Substitutions in a nanobody against an ArsR/SmtB family metalloregulator

The surface covered by this nanobody combined the end of a helix and its adjoining loop, a short stretch of strand, and the face of another helix, mixing hydrophobic side chains with charged ones. It belonged to a metalloregulator transcription factor of the ArsR/SmtB family, from Thermodesulfobacteriaceae. Every structure and binding effect described here was computed, and none was measured.

Target sequence: MDLIRLTKVLKALSDPTRLEIVALLSFRPHCVCELVNIIGFSQPTISRHLQVLTDAGITSFEKSKFFIIYKLSPKDEFTHKILDTLLEELKKQGLYDEIISKTTPNSQFLFQSLKTNTLKEGGSA

Starting nanobody: QVQLQESGGGLVQPGGSLRLSCAASGTTISKKFMGWYRQAPGKERELVASIYADGFTDYAESVEGRFTISRDNVKNTLYLQMNSLKPEDTAMYYCRDMISGSWGQGTQVTVSS

In silico complex, binder last:
């Protein structure tokens, strides 16, 4: 881990919206549309936050037939440690439960549909 | 502080079944993002199954339909039910806390043709 890589991870996590996305992705995988509905920003804004997280090696994605599915996928040991610390702090402060409480029955239906269909077209590297 | 201890590995014939267990201490695995990895000789560790905080499960294509991840919150134990085992499933199997990155010690599964 060099200083550039370490700084990229820290910068990616230094944003309230990206911390919210990290919490939601620790709870279950999400497509961009679900994150838009839960968080309330525009799809281009959410997609840009996801790109920052993916470029930093915090998240990854798979393509389904109609969706891009994002998942937590920490790339190295430092990223694991920092995520663990951040998620534990969010839980301790009651913020994790507050974020998760924003999920809706529609999000649950989409999540269930994604699981049962197993329609995956993205590359796994 | 988190400790993960696997058990249930062994020698089994092709087509057989095994259930792996991962006992956790120093943490509660209910509503946690957990996974099972495997490492065949000379290969990198690979994720074979994961279970998310809300109970969503995901599987590698190579094991989908044959393996089932689950957990028992009373026993604080993660499971991997492995059915229709193949020689290619021969590996050391590890459970992992997918957020902290903590590993168990591993349990050997050998599928002998």
């Amino acid at each position: 881990m060099d200083l550039i890589r370490l700084t990229k991870v820290l910068k990616a996590l230094s944003d309230p919206t990206r911390l919210e996305i990290v919490a939601l992705l620790s709870f279950r995988p999400h497509c961009v549309c679900e994150l838009v509905n839960i968080i309330g920003f525009s799809q281009p804004t959410i997609s840009r936050h996801l790109q920052v997280l993916t470029d930093a090696g915090i998240t990854s994605f798979e393509k389904s037939k109609f969706f891009i599915i994002y998942k937590l996928s920490p790339k190295d040991e430092f990223t694991h440690k920092i995520l663990d610390t951040l998620l534990e702090e969010l839980k301790k402060q009651g913020l994790y439960d507050e974020i998760i409480s924003k999920t809706t029955p529609n999000s649950q239906f989409l999540f269930q549909s994604l699981k049962t269909n197993t329609l995956k077209e993205g590359g796994s590297a | 502080q988190v400790q993960l201890q696997e058990s249930g590995g062994g020698l089994v014939q092709p087509g057989g079944s095994l259930r792996l267990s991962c006992a956790a201490s120093g943490t509660t695995i209910s509503k946690k993002f957990m996974g099972w990895y495997r490492q065949a000789p000379g290969k990198e560790r690979e994720l074979v199954a994961s279970i998310y905080a809300d109970g969503f499960t995901d599987y590698a294509e190579s094991v989908e339909g044959r393996f089932t991840i689950s957990r028992d919150n009373v026993k604080n134990t993660l499971y991997l039910q492995m059915n229709s085992l193949k020689p290619e499933d021969t590996a050391m199997y590890y459970c992992r806390d997918m957020i902290s990155g903590s590993w168990g010690q591993g349990t050997q599964v050998t599928v002998s043709s």

In the starting model, the binder's CDR2 residues Tyr52, Ala53, Asp54 and Phe56 gathered around target Phe27, Arg28 and Pro29, while CDR3 lay along the target helix bearing His80, Asp84 and Leu87. Each mutant was made from, and compared with, the best design so far, called the parent. All substitutions were in the binder.

With S100P applied, contact with the target was expected to weaken sharply. Ser100 in CDR3 had rested against target Asp84, and the mutant could not be placed reliably. Proline restricts the backbone and lacks an amide hydrogen, so it may have distorted the neighboring backbone that hydrogen-bonded to target His80.

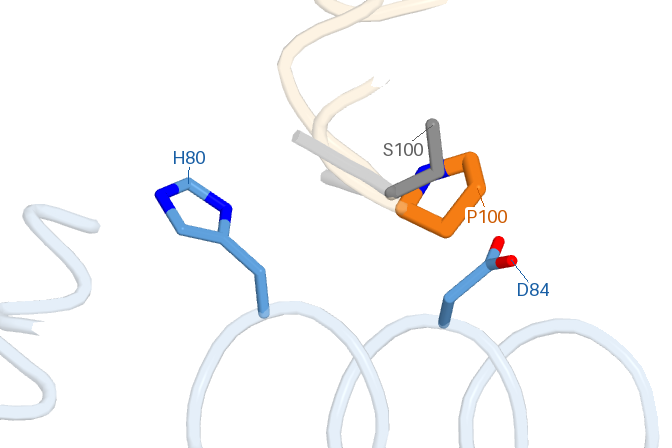
S100P laid onto the parent's pose near target His80 and Asp84, with the old side chain gray, the new one orange and target residues blue. These views use one predicted model apiece and draw its polar contacts as dashes; some don't hold up in repeat predictions, and the text doesn't count them.

Y52V was a large predicted loss for binding. Tyr52 had spanned target Phe27, Arg28 and Pro29, and no convincing complex emerged without it. A short, branched valine probably could not cover the surface reached by the aromatic ring.

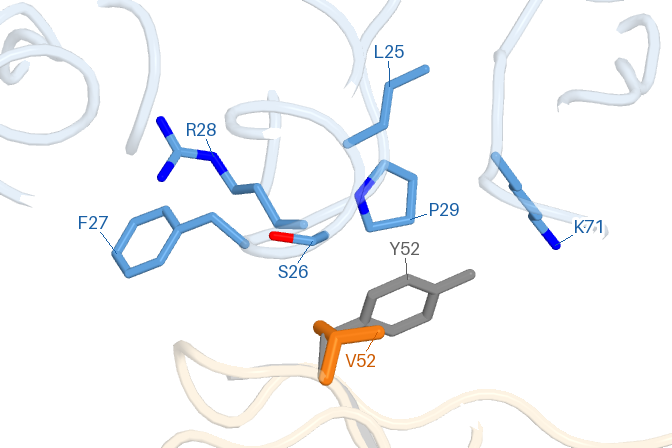
Y52V laid onto the parent's pose, with target residues including Phe27, Arg28 and Pro29.

For D54S, D58S and G101T together, the predicted call was greatly reduced binding. Binder Asp54 and Asp58 had formed salt bridges with target Arg28 and Lys71, respectively, and Gly101 had grazed target His80. The mutant's placement was uncertain, and the loss could not be assigned to any one substitution.

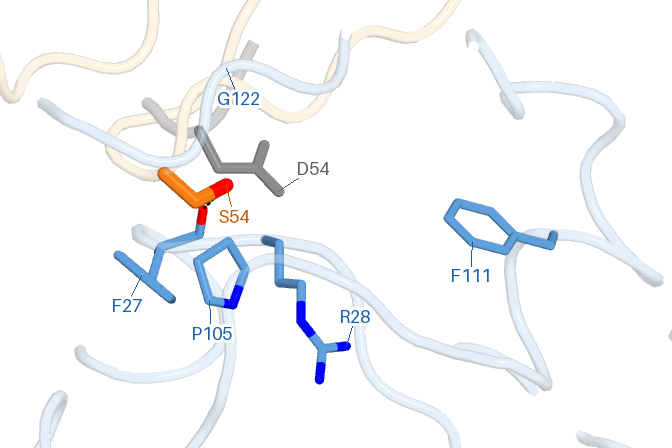
D54S with target residues including Phe27, Arg28 and Pro105.

The computed verdict on G101A was much worse binding. Gly101 had only brushed target His80, yet adding a methyl group left no dependable binding mode. This part of CDR3 may have needed glycine's small size or its unusual backbone freedom.

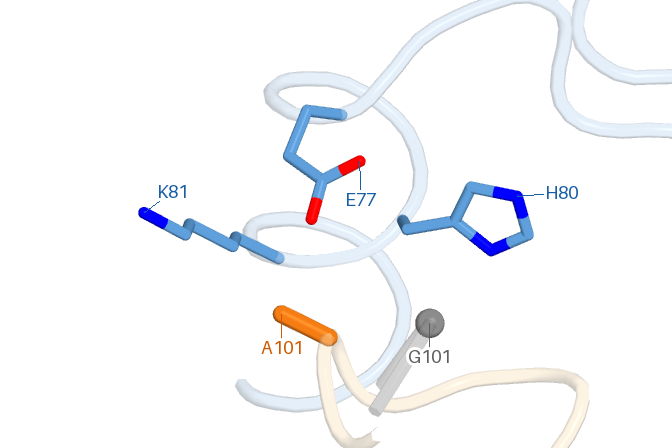
G101A with target Glu77, His80 and Lys81.

D58S was likely a wash for predicted binding. Asp58 had paired with target Lys71 but also sat near the like charge of target Glu62. Serine only skimmed target Glu121, the binder shifted, and its Thr57 lost a hydrogen bond to target Lys115. Removing an attraction and a repulsion together may have balanced out, and the parent was kept.

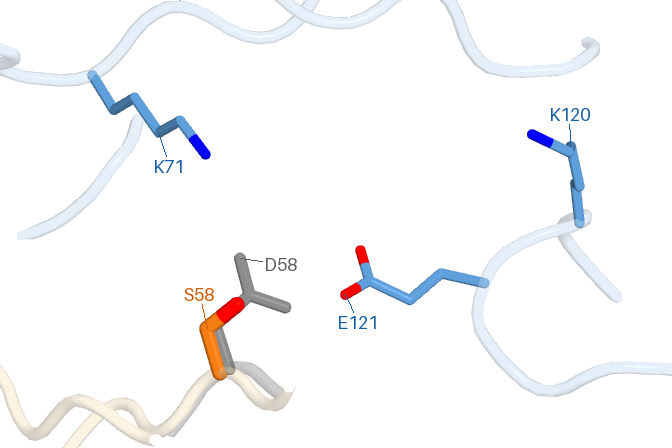
D58S with target Lys71, Lys120 and Glu121.

When Y52I, D58F and I99T were introduced into the parent, modelled binding was severely weakened. They replaced the ring lying over target Phe27 to Pro29, the charge partner of target Lys71, and the isoleucine nestled against target Leu83, Asp84 and Leu87. No trustworthy pose resulted, plausibly because both loops lost packing at once.

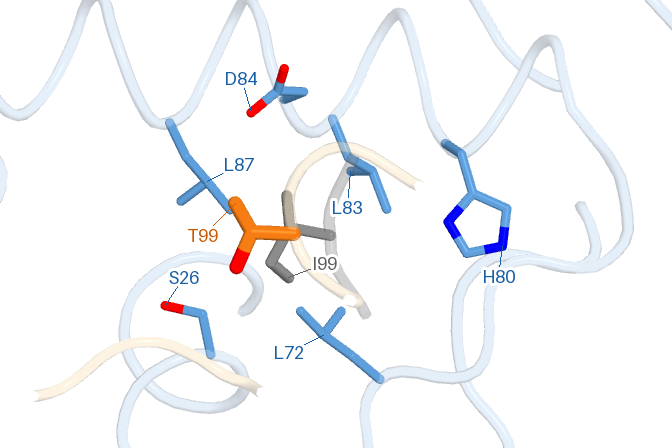
I99T laid onto the parent's pose, with target residues including His80, Leu83, Asp84 and Leu87.

Applying F56K was expected to weaken contact with the target greatly. Phe56 had lain against target Pro29 and Phe111, and the lysine mutant found no clear position. A flexible, charged side chain was probably a poor match for those nonpolar rings.

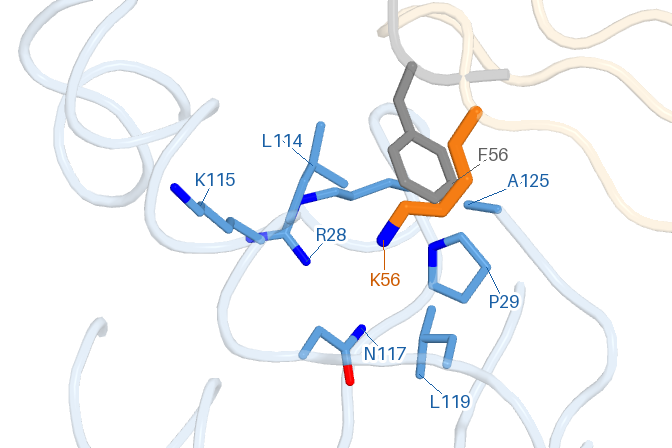
F56K with target residues including Arg28, Pro29, Leu114 and Lys115.

D54R was a heavy loss for computed binding. Asp54 had shared a backbone hydrogen bond with target Phe27 and a salt bridge with target Arg28. The mutant gave no reliable contacts to inspect, but a bulky positive side chain beside that arginine could have caused both crowding and repulsion.

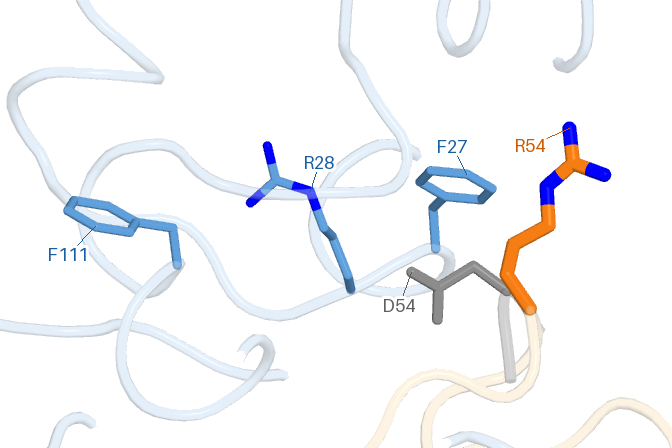
D54R with target Phe27, Arg28 and Phe111.

The prediction for D58N, Y59R and S100G was far weaker binding. In the parent, Asp58 had paired with target Lys71, Ser100 had leaned on target Asp84, and Tyr59 had made no lasting contact. The mutant had no settled orientation. Glycine may have loosened CDR3, or the more positive CDR2 may have suited the target less, but these effects were not separated.

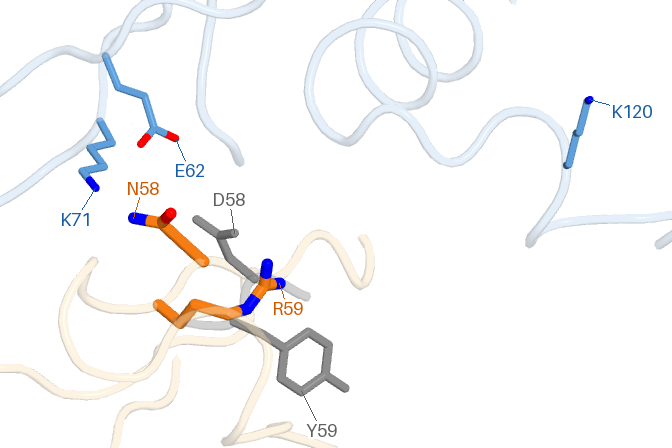
D58N and Y59R with target Glu62, Lys71 and Lys120.

For A53P, D54G and M98F, the modelled verdict was drastically worsened binding. Ala53 and Asp54 had hydrogen-bonded to the backbone of target Phe27, and the backbone of Met98 to target His80. With both regions altered and no credible complex to examine, the cause remained open.

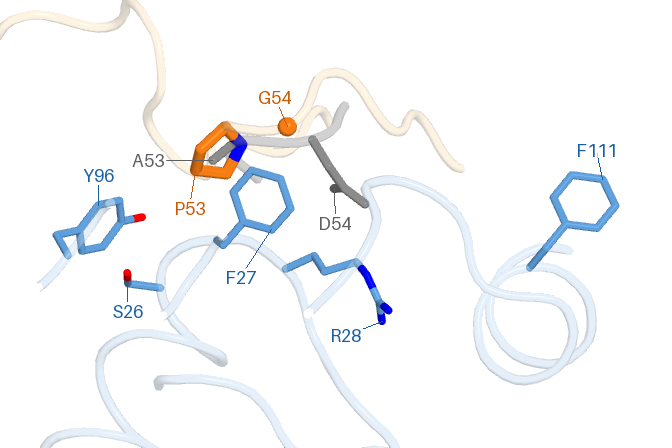
D54G and A53P with target residues including Ser26, Phe27 and Arg28.

I99L was likely a major setback for predicted binding. Ile99 had fitted against target Leu83, Asp84 and Leu87 while its backbone bonded to target His80. Leucine is similarly hydrophobic but branches farther from the backbone, so the absence of a dependable pose suggested that shape mattered here.

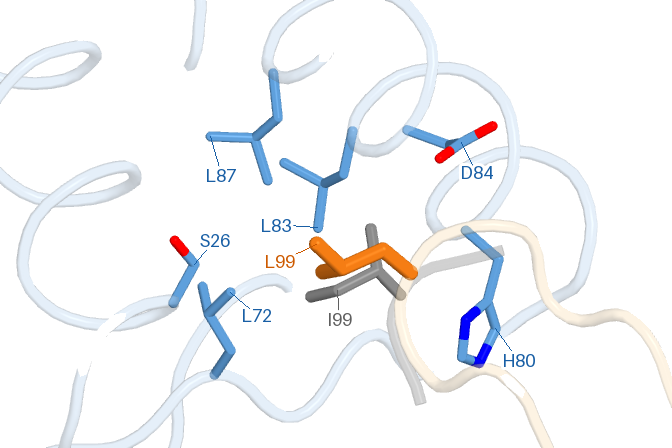
I99L with target residues including His80, Leu83, Asp84 and Leu87.

When D54S alone was introduced into the parent, predicted binding improved greatly. Serine gave up the salt bridge to target Arg28, but kept the backbone hydrogen bond with target Phe27, added another to that residue's backbone, and met target Pro105. As the binder shifted, its Phe56 traded target Phe111 for Arg28 and Leu110, its Thr57 lost the bond to target Lys115, and its Arg96 stopped packing against target His80.

A small hydroxyl able to donate a hydrogen bond apparently suited this helix end better than a carboxylate. The earlier loss with D54S, D58S and G101T therefore seemed to stem from the accompanying substitutions, most plausibly G101T, given how G101A had fared. The D54S mutant became the parent.

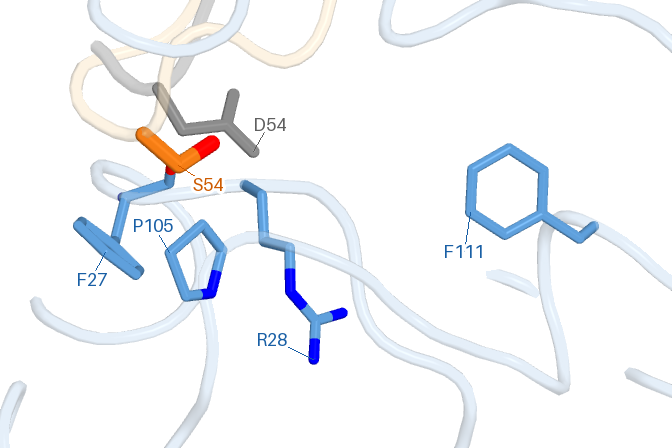
D54S with target Phe27, Arg28, Pro105 and Phe111.

With F56L applied, contact with the target was expected to weaken. Phe56 had reached target Arg28, Pro29, Leu110 and Leu114, of which leucine retained only Pro29. The binder moved, separating its Tyr52 from target Phe27 and its Asp58 from target Lys71. Taken with F56K, this suggested that the site needed the breadth of a ring as well as hydrophobicity.

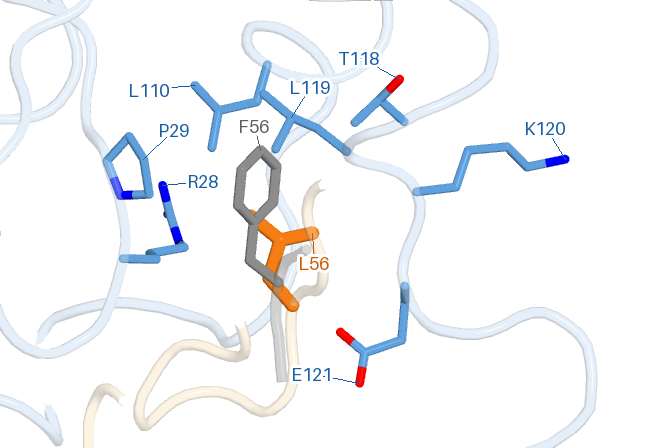
F56L with target residues including Arg28, Pro29 and Leu110.

The combination of F33V, G55L and S100K was a large predicted loss. Phe33 had lightly touched target Ser26 and Leu72, and valine settled against Ser26. Position 55 still made no steady contact, and Lys100 lay against target Asp84 as serine had. In the shifted pose, binder Lys31 gained a backbone hydrogen bond to target Lys91 and a salt bridge with target Asp97, while binder Lys32 paired with target Asp84. These added contacts did not explain the loss.

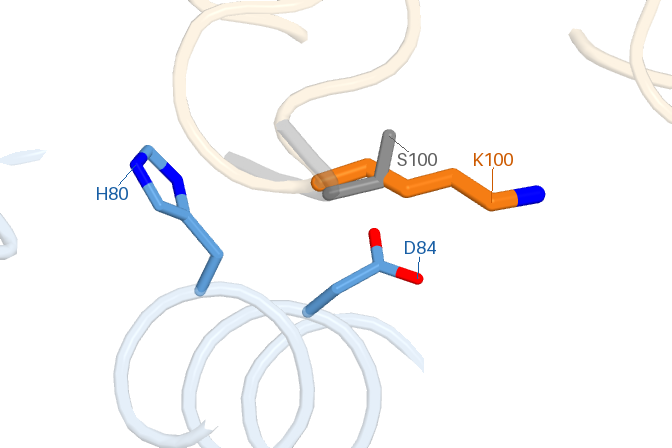
S100K with target His80 and Asp84.

For K31T, the predicted call was reduced binding. Lys31 in CDR1 had made only glancing contact with target Lys91, and threonine made none that persisted. So small a change in contacts offered little explanation.

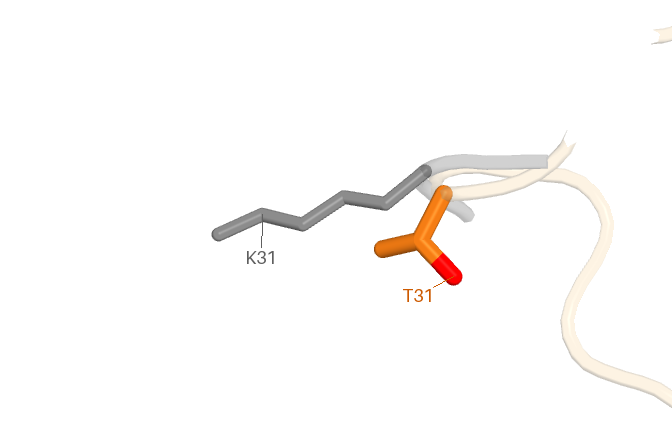
K31T, with no target residue near enough to be drawn.

The computed verdict on G101H was far poorer binding. A bulky ring replaced the glycine at the edge of target His80, and the binder could no longer be positioned with confidence. As with alanine, the inference was that this position tolerated a side chain badly.

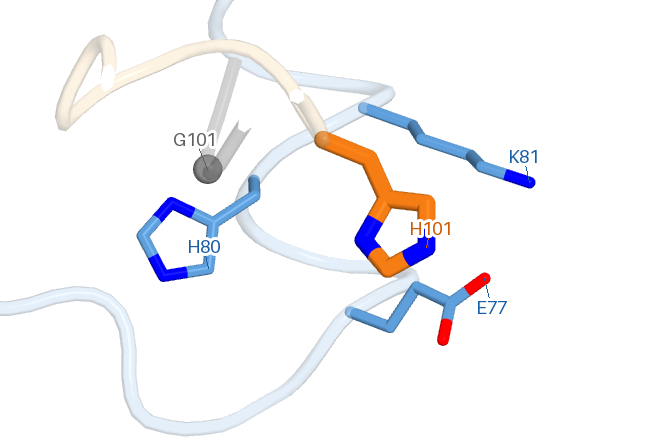
G101H with target Glu77, His80 and Lys81.

S100E was likely a severe setback for modelled binding. Ser100 had sat against target Asp84, whereas glutamate only brushed target His80 and Asp84 in a displaced pose. Repulsion between the acids may have contributed. Every replacement tried here had accompanied a large loss, hinting at a wider preference for serine, although glycine and lysine were never tested alone.

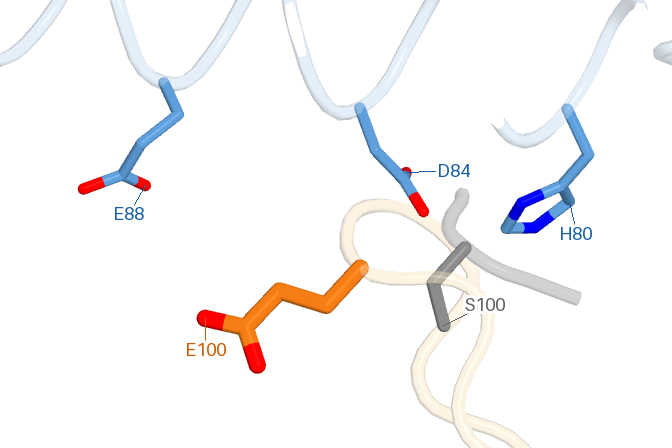
S100E with target His80, Asp84 and Glu88.

When F33I, A53P and T57I were introduced into the parent, predicted binding improved. Ile33 packed against target Ser26 and Leu72, which phenylalanine had scarcely touched, and Pro53 added target Ser26 to alanine's contact with Phe27. Position 57 had no steady contact before or after. The pose shifted, giving binder Lys31 a backbone hydrogen bond to target Lys91, Lys32 a salt bridge with target Asp84, and Ser54 contact with target Arg28. In exchange, binder Phe56 left target Arg28, and Ile99 left target Leu83.

A closer fit around target Ser26 was a plausible reason, though no substitution could be credited individually. All three were carried into the new parent.

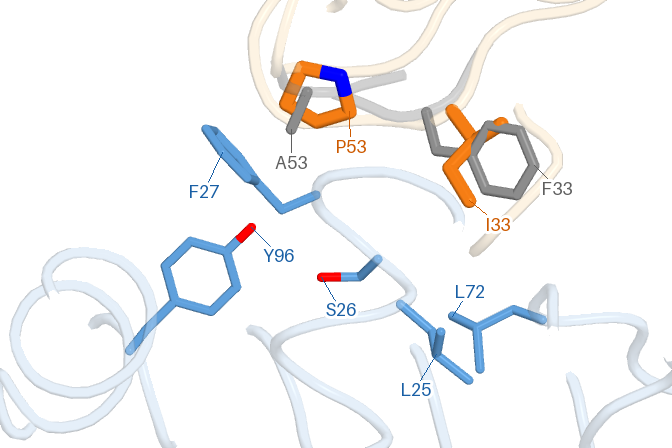
A53P and F33I with target residues including Ser26, Phe27 and Leu72.

Applying D58Y was expected to weaken contact with the target. Tyrosine gave up the salt bridge to target Lys71 and found no stable partner. Binder Pro53 lost target Ser26, Met98 lost its backbone bond to target His80, and binder Asp97 came near the like charge of target Asp84. Since serine had been tolerated here in an earlier parent, tyrosine's bulk may have mattered more than the missing charge.

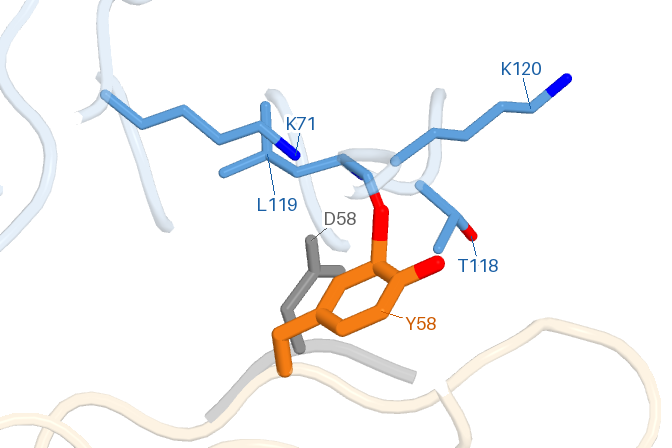
D58Y with target Lys71, Thr118, Leu119 and Lys120.

The best design overall carried F33I, A53P, D54S and T57I. It was predicted to bind far better than the starting nanobody, and its interface was modelled with confidence.

Final nanobody: QVQLQESGGGLVQPGGSLRLSCAASGTTISKKIMGWYRQAPGKERELVASIYPSGFIDYAESVEGRFTISRDNVKNTLYLQMNSLKPEDTAMYYCRDMISGSWGQGTQVTVSS

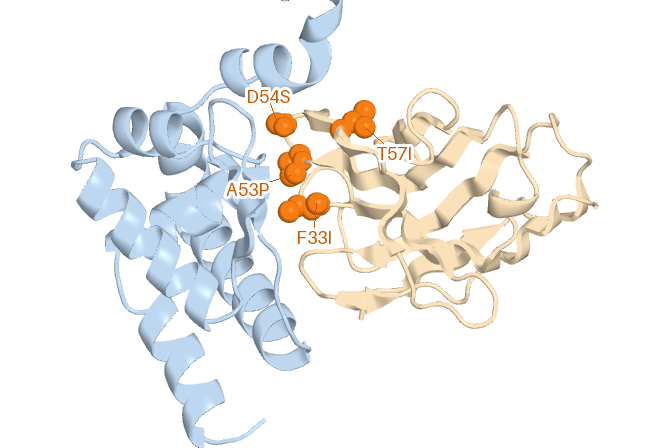
The whole final complex, with the target pale blue, the binder pale orange and the side chains that differ from the start as orange spheres.

The predictions favored a binder that held two patches of this target. Around target Ser26 to Pro29, they favored aromatic rings at binder positions 52 and 56 and a small hydrogen-bond donor at 54, where serine gave the only gain traced to a single substitution. Compact nonpolar residues, Ile33 and Pro53, fitted beside them, though they were favored only as a group with Ile57. Along the target helix from His80 to Lys91, the predictions favored keeping the branched Ile99, the small polar Ser100 and the flexible Gly101, with the CDR3 backbone bonded to target His80. Binder Lys31 reached target Lys91, and Lys32 complemented target Asp84 and Glu88.

The predictions disfavored smaller aliphatic side chains at binder positions 52 and 56, positive charge at 54 or 56, threonine at 31, and tyrosine at 58, where aspartate or serine had served. They were especially unforgiving at positions 99 to 101, where even moving or adding a single methyl group brought a large loss in computed binding.